Engineer: The target is the damage-inducible protein DinB from Deinococci: MTGVTTVYTTLERFLDHWDGVRMVTLKLLGCFLEADLRRTLWPGSRTVGEMFHHIGAHQFYAARGLFLQQWEPKGTLEESPDADWELHKHLTVYKVETLHHWLEGVQQQTRTWAQEALESRLTDFATDNPWHEGMRGWLLLQHAYQDEVHHRGQLYGLARQMGLLPPDVFAVDHPDYWNERKWK

The starting design is a 66-residue minibinder: GPMTLAELKALFYELHAQLRKAIDLQEAGKAPDPEENEALMDRLIELLETVHDMIEEQKKEDAAAA

A model of the two together, with the target as the first chain:
């Protein structure tokens, strides 16, 4: 069985890659109108705004738990650095600009925490994590990245169904992705 | 009269519950008047913003009193 070969790189290079993925996620957010944020993807699903928020929240919890060892009990956000985390969510999911800034902020915060992190945070099992028992630290981070890509795909489907013009999934304006622009 | 922080938060969550109900009705195609329901959703979002601002102000006042 191949290990998680998608993580055979430095943390810095992985985060540079994730910045590129996030750039496309933010471009996708920008194709929606504010009224679109309360649309559902299917009956009973999160709304569009809730899905973008979920992408950032998954990352925030994973990064804070991993790098600061501050794990929330399953199903709660008690003792969050933002004591109004749930309140913030219920306001943010209806505003494109607020979601955009929040998603940027989560990505920047992840990098800031990672810059001071011990390597052992990544290589060791995160045994205190109530959400994913015993998972290795780098896998927690990888899962948050994979969750973004997964849910972004669902949002692309909705955007196209609505007749919107979502960005090319490889429209990453990052110098380390392309020595010269190669896609058309 | 003036509301406590706890009362403001309770109001916020009540307004959000009303907004979520309006959203669910709209997306299921079950709103009796879809245009009126959209206007209600817009008003509820504005109220949530207002109550959030009141919560932030009350937090500053409570911190100053501590």
């Amino acid at each position: 069985m191949t290990g998680v070969t998608t993580v055979y790189t430095t943390l810095e290079r992985f985060l540079d890659h994730w910045d590129g993925v996030r750039m496309v996620t933010l471009k996708l957010l920008g194709c929606f109108l504010e009224a679109d944020l309360r649309r559902t993807l299917w009956p009973g699903s999160r709304t569009v705004g809730e899905m973008f928020h979920h992408i950032g929240a998954h990352q925030f919890y994973a990064a804070r738990g991993l790098f600061l060892q501050q794990w929330e009990p399953k199903g709660t956000l008690e003792e969050s650095p933002d004591a109004d985390w749930e309140l913030h969510k219920h306001l943010t999911v209806y505003k494109v600009e607020t979601l955009h800034h929040w998603l940027e902020g989560v990505q920047q915060q992840t990098r800031t925490w990672a810059q001071e992190a011990l390597e052992s945070r990544l290589t060791d099992f995160a045994t205190d994590n109530p959400w994913h028992e015993g998972m290795r630290g780098w896998l927690l981070l990888q899962h948050a990245y994979q969750d973004e890509v997964h849910h972004r795909g669902q949002l692309y489907g909705l955007a196209r169904q609505m007749g919107l013009l979502p960005p090319d999934v490889f429209a990453v304006d990052h110098p380390d992705y392309w020595n010269e622009r190669k896609w058309k | 009269g003036p509301m406590t922080l706890a009362e403001l938060k309770a109001l916020f969550y009540e307004l959000h519950a009303q907004l979520r109900k309006a959203i669910d009705l709209q997306e299921a195609g079950k709103a009796p008047d879809p245009e009126e329901n959209e206007a209600l959703m817009d008003r509820l979002i504005e109220l949530l913003e207002t109550v959030h601002d009141m919560i932030e102000e009350q937090k500053k006042e409570d911190a100053a009193a501590a």

How does it sit?

Analyst: Two helices lie against the target's Leu87, His90, Leu91 and Tyr94. Around that patch, the binder forms salt bridges with target Arg38, Arg39, Glu50, Asp84 and Lys95. All structures and binding outcomes here are predictions, untested by experiment.

Engineer: What does L11E/H16N do to the binder?

Analyst: Computed binding goes down sharply, and the mutant has no reliable pose. In the first helix, binder Leu11 has no steady target contact, but His16 hydrogen-bonds to target His90 and Tyr94. Asparagine may be too short to replace it, though the two mutations aren't separated.

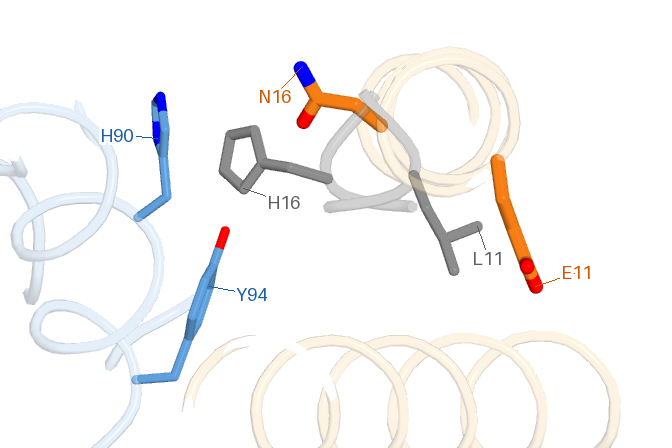
L11E/H16N overlaid on the earlier pose near target His90 and Tyr94, with old side chains gray, new ones orange and target residues blue. Dashes in these pictures mark polar contacts in a single prediction; the discussion ignores those that don't recur across predictions.

Engineer: And F12Y/M41E?

Analyst: Predicted affinity is about the same, so the starting design stays. Binder Tyr12 trades packing against target Leu87 for a hydrogen bond to the Leu91 backbone, and Glu41 adds a salt bridge to target Arg38. Losses elsewhere, including binder His16's hydrogen bond to target His90, may offset those gains.

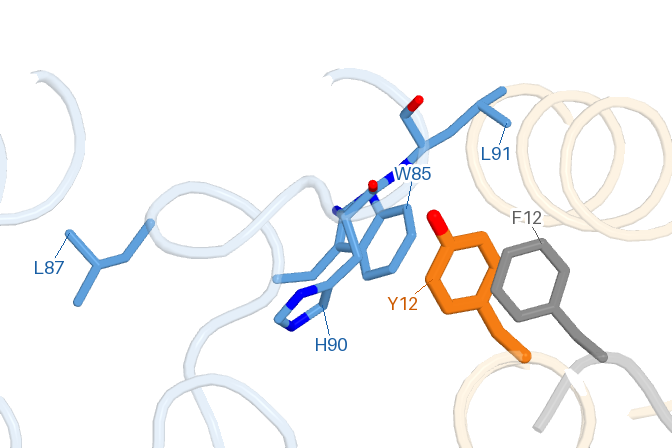
F12Y beside target Leu87, His90 and Leu91.

Engineer: How about I45T/I55S?

Analyst: The predicted effect is strongly negative, with no dependable placement. These second-helix isoleucines rest against target Tyr94 and Leu87 respectively, and smaller, polar side chains probably cover those surfaces poorly.

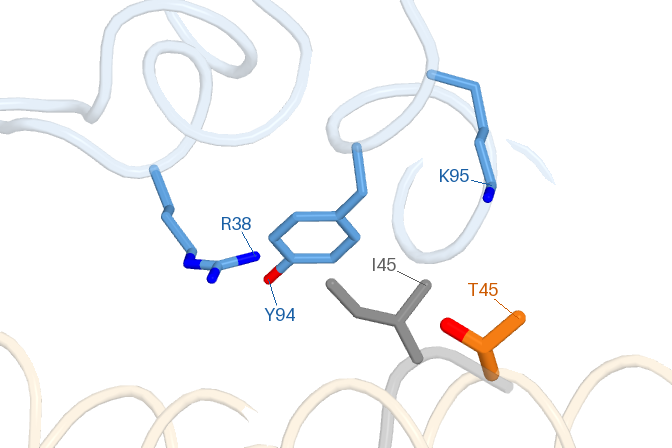
I45T overlaid on the earlier pose near target Arg38, Tyr94 and Lys95.

Engineer: What happens with L19Q/I55V?

Analyst: The calculation heavily disfavors it and settles on no clear pose. Binder Leu19 lies against target Tyr94, where glutamine would bring a polar amide, while valine shortens the side chain reaching target Leu87. Either could weaken hydrophobic packing.

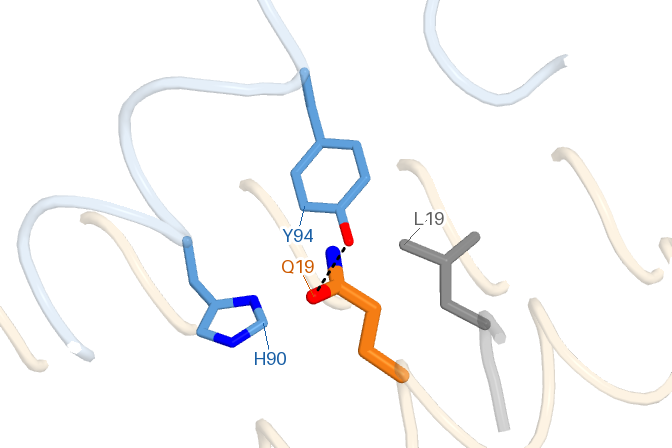
L19Q with target His90 and Tyr94.

Engineer: What about E27R/E38A?

Analyst: It is predicted to impair binding severely, leaving the pose uncertain. Binder Glu27 and Glu38 pair with target Arg39 and Arg38 respectively. The mutant removes both acids and puts a positive charge near those arginines, which plausibly repel it.

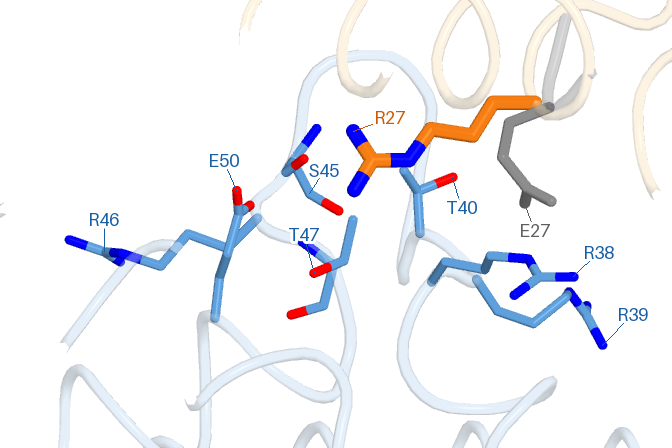
E27R overlaid on the earlier pose near target Arg38, Arg39 and Thr40.

Engineer: And Y13E/K59E?

Analyst: Predicted affinity is far lower, and no convincing complex emerges. Binder Tyr13 leans on target Leu87 and His90, while Lys59 forms a salt bridge with target Asp84. Glutamates would remove the aromatic packing and set one acid against another.

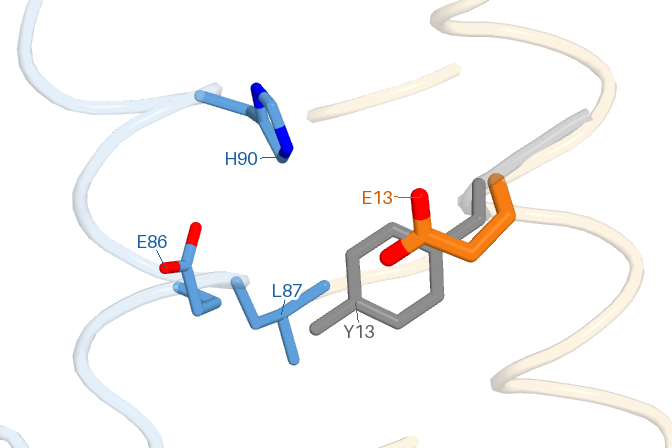
Y13E beside target Glu86, Leu87 and His90.

Engineer: How does E27S/H52F fare?

Analyst: Computed binding goes up, making this the best design so far. Binder Ser27 gives up the salt bridge to target Arg39 but keeps a hydrogen bond to Thr40. Binder Phe52 meets target Leu87 and Leu91 as histidine did, and its nonpolar ring probably suits them better. Both mutations carry forward, with neither isolated as the cause.

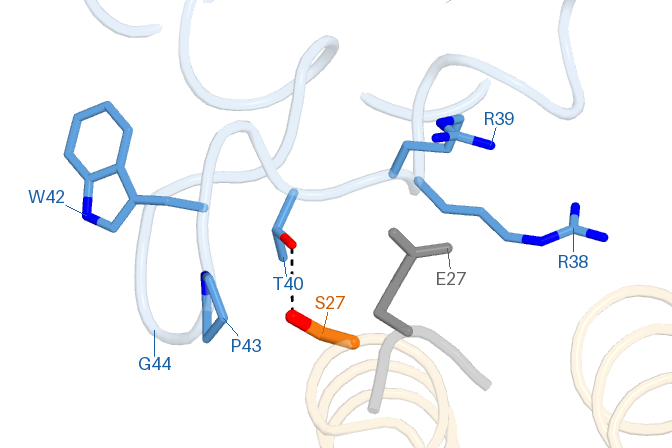
E27S with target Arg39, Thr40 and Trp42.

Engineer: On that design, what does F12I/L19M do?

Analyst: Its predicted effect is very negative, and the binder can't be placed reliably. The mutations reshape binder Phe12, against target Leu87 and His90, and binder Leu19, against target Tyr94. Both replacements remain hydrophobic, so the contacts offer no clear explanation.

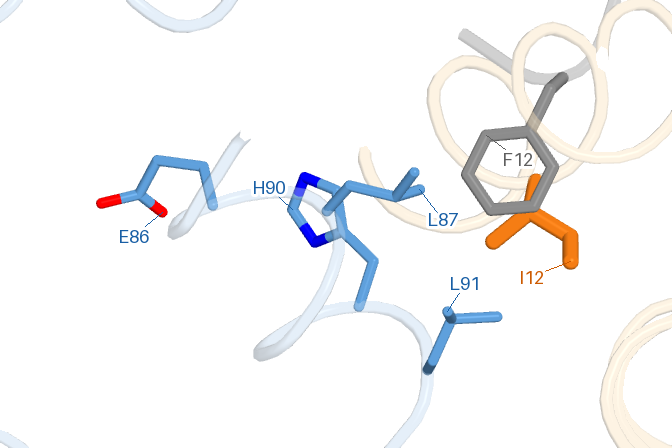
F12I near target Leu87, His90 and Leu91.

Engineer: And Y13F/L19M?

Analyst: This mutant is predicted to improve binding and becomes the best design so far. Binder Tyr13 touched only target Leu87 in the preceding design, whereas Phe13 also reaches His90. The flexible Met19 keeps target Tyr94 and adds Arg38. Broader packing at either site may account for the gain.

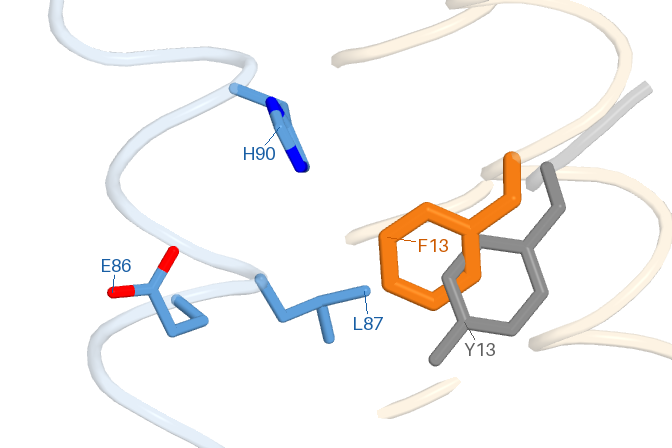
Y13F beside target Glu86, Leu87 and His90.

Engineer: What comes of F12I/L47Q?

Analyst: Predicted affinity is higher, and both mutations are kept. Binder Ile12 retains the contacts with target Leu87 and His90, and its neighbor Phe13 now reaches target Leu77. Binder position 47 has no steady contact before or after. F12I was also in a heavily disfavored mutant, so its effect seems to depend on the surrounding sequence, perhaps on residue 13.

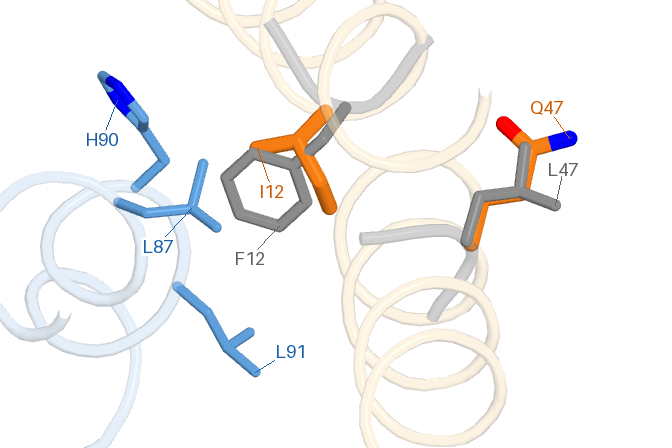
F12I/L47Q with target Leu87, His90 and Leu91.

Engineer: What about I45Y/I55L?

Analyst: Computed binding goes down steeply. Binder Tyr45 stays against target Tyr94 and gains a hydrogen bond to Glu34, while binder position 55 still only grazes the target. However, binder Ile12, Phe13 and Ile23 lose packing against target His90, Leu77 and Tyr94 respectively. Despite some new contacts, the larger ring may disturb the overall fit.

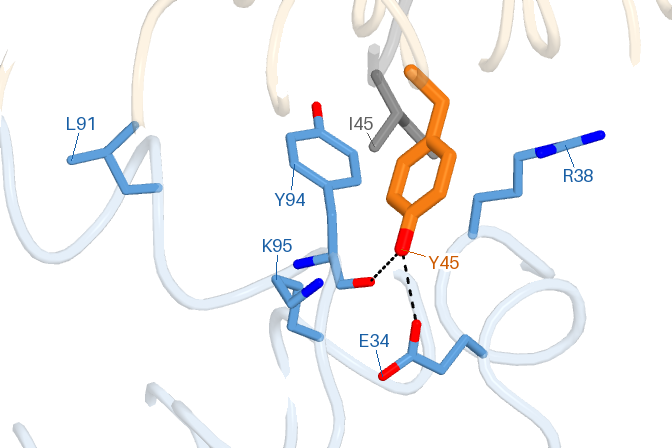
I45Y among target Glu34, Arg38 and Tyr94.

Engineer: And R20I/I45M?

Analyst: It is strongly disfavored by the calculation, with no trustworthy pose. Binder Arg20 forms a salt bridge with target Glu50 and a hydrogen bond to the Ser45 backbone, and isoleucine's side chain can make neither. Methionine may also fit target Tyr94 less well than binder Ile45 does.

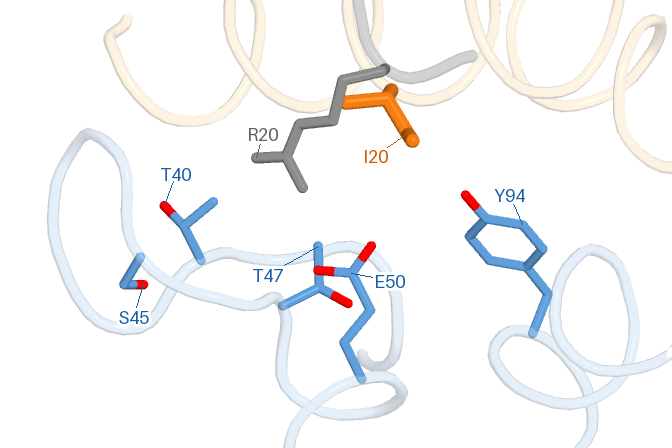
R20I overlaid on the earlier pose near target Ser45, Thr47 and Glu50.

Engineer: How does M19F/I23Y come out?

Analyst: Predicted affinity is much lower, and the pose is unresolved. Binder Met19 and Ile23 both sit against target Arg38 and Tyr94, with Ile23 also touching target Thr47. Two aromatic rings a helical turn apart probably crowd that space.

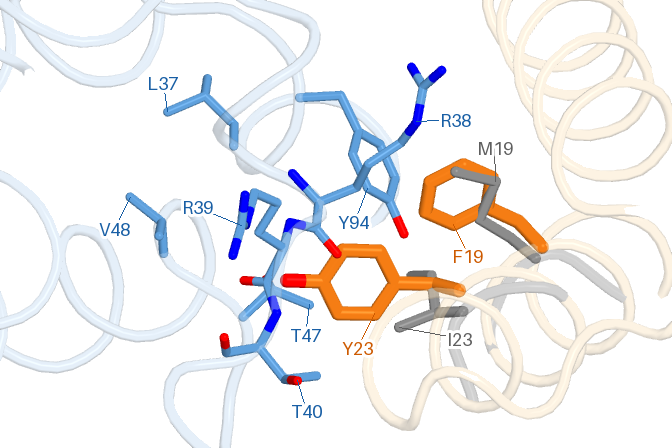
M19F/I23Y overlaid on the earlier pose near target Arg38, Thr47 and Tyr94.

Engineer: What does H16Q/F52N do?

Analyst: The predicted effect is negative. Binder Gln16 hydrogen-bonds to target Tyr94 in place of His90. Binder Phe52 covers target Leu87, His88 and Leu91, but the small, polar Asn52 reaches only Leu91. That lost coverage is a likely contributor.

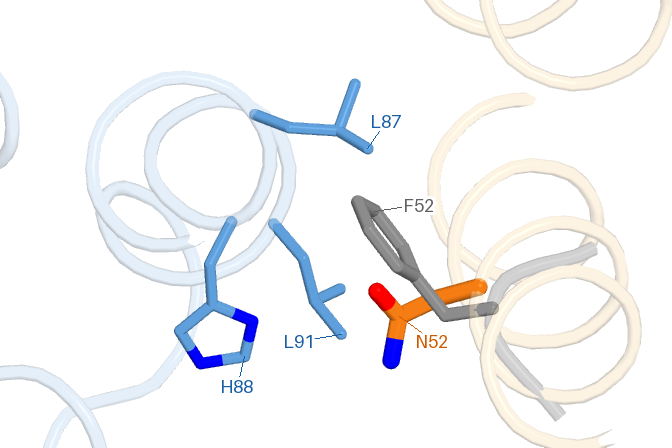
F52N with target Leu87, His88 and Leu91.

Engineer: And L5K/S27H?

Analyst: It is predicted to impair binding greatly. Binder residue 5 only brushes target Glu78, and lysine forms no salt bridge there. Binder His27 still touches target Thr40 but loses serine's hydrogen bond. That may matter, though such a small contact change hardly explains so large a drop.

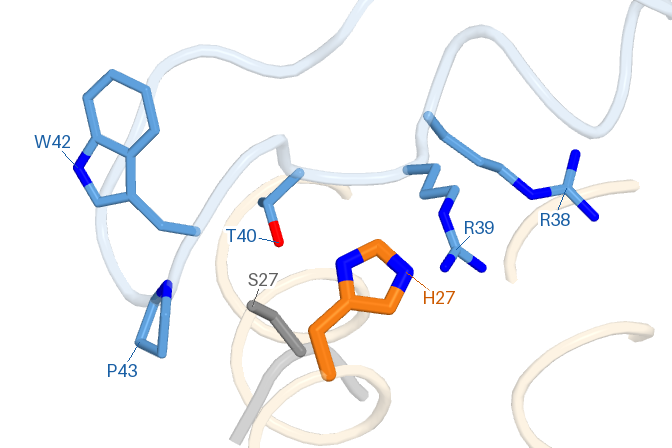
S27H near target Arg39, Thr40 and Trp42.

Engineer: What about I12F/L25K?

Analyst: Computed binding goes down. Binder Phe12 touches target Leu87 and His90 just as isoleucine does, and binder position 25 has no steady contact either way. Binder Arg20 loses its hydrogen bond to the target's Ser45 backbone. The result fits a preference for Ile12 in this background, but L25K could also be responsible.

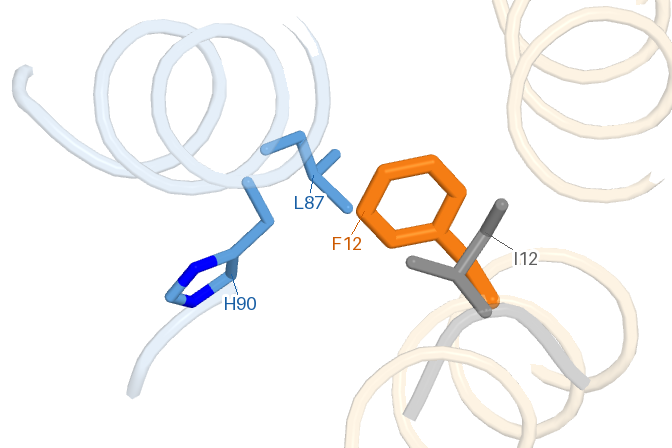
I12F beside target Leu87 and His90.

Engineer: How does M41L/I45E fare?

Analyst: The calculation disfavors it by a wide margin. Binder Leu41 still rests on target Arg38, but Glu45 leaves target Tyr94 to form a salt bridge with that arginine. The pose shifts, and binder Ile23 loses both of those target residues. The new charge pair apparently can't make up for the lost packing.

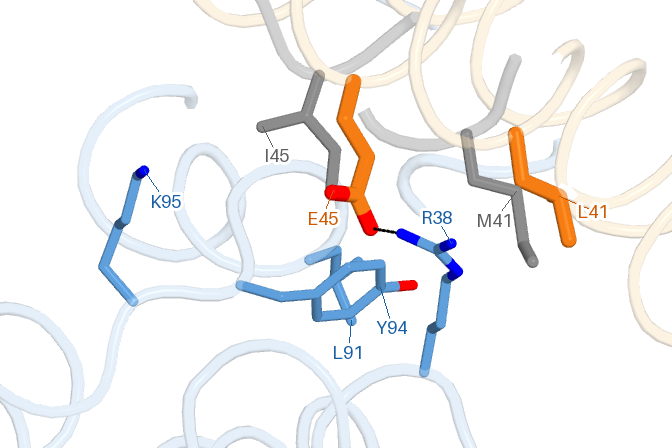
M41L/I45E with target Arg38, Tyr94 and Lys95.

Engineer: And L5Y/F52Q?

Analyst: Predicted affinity is far lower. Binder Tyr5 makes no steady contact, where leucine grazed target Glu78. Binder Gln52 keeps target Leu91 but loses Leu87 and His88. As with asparagine, a polar amide seems a poor substitute for the ring, though neither mutant isolates that position.

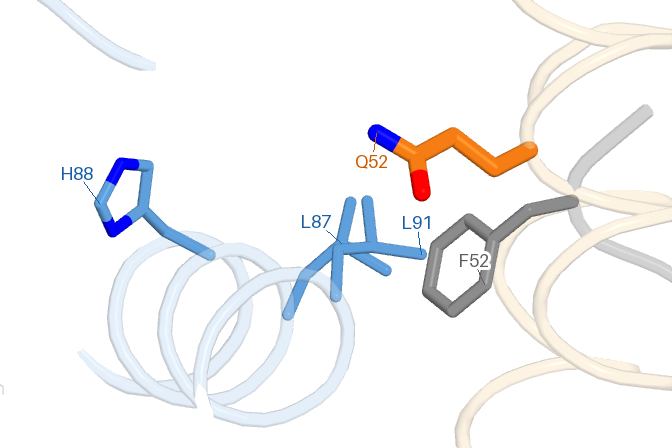
F52Q beside target Leu87, His88 and Leu91.

Engineer: Which design is best overall?

Analyst: The one carrying F12I/Y13F/L19M/E27S/L47Q/H52F. Its predicted affinity is far higher than the starting design's, and its interface is modelled with confidence. Its sequence is: GPMTLAELKALIFELHAQMRKAIDLQSAGKAPDPEENEALMDRLIEQLETVFDMIEEQKKEDAAAA

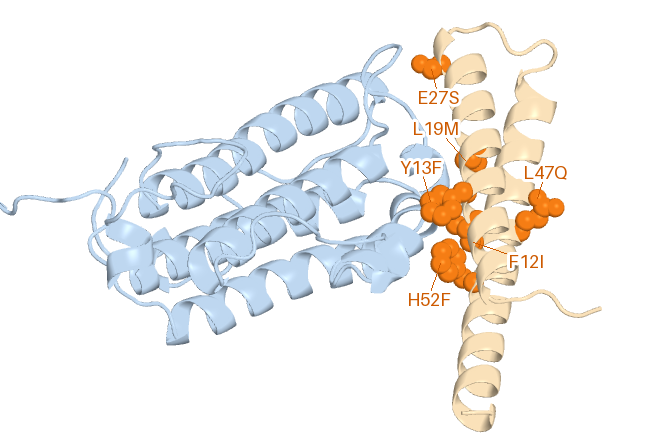
The final complex, with the target pale blue, the binder pale orange and side chains that differ from the start as orange spheres.

Engineer: So what does this target want from a binder?

Analyst: The predictions favor closely fitted nonpolar side chains over two patches. Binder Ile12, Phe13 and Phe52 cover the region around target Leu87, His90 and Leu91. Against target Tyr94 and Arg38, the favored residues are medium-sized and nonaromatic: binder Met19, Ile23 and Ile45.

Polar partners surround that packing. Binder His16 hydrogen-bonds to target His90, and a small Ser27 to target Thr40. Charges are complementary, with binder Arg20 facing target Glu50, Glu38 and Asp42 facing target Arg38, Glu49 facing target Lys95, and Lys59 facing target Asp84.

The predictions disfavor mutants that put acids or small and amide-bearing polar residues at binder positions 13, 19, 45 or 52, add rings at 19, 23 or 45, or set like charges together. An extra hydrogen bond or salt bridge brings no predicted gain where packing is lost along with it. Because the mutations come in pairs, each single-position preference remains an inference.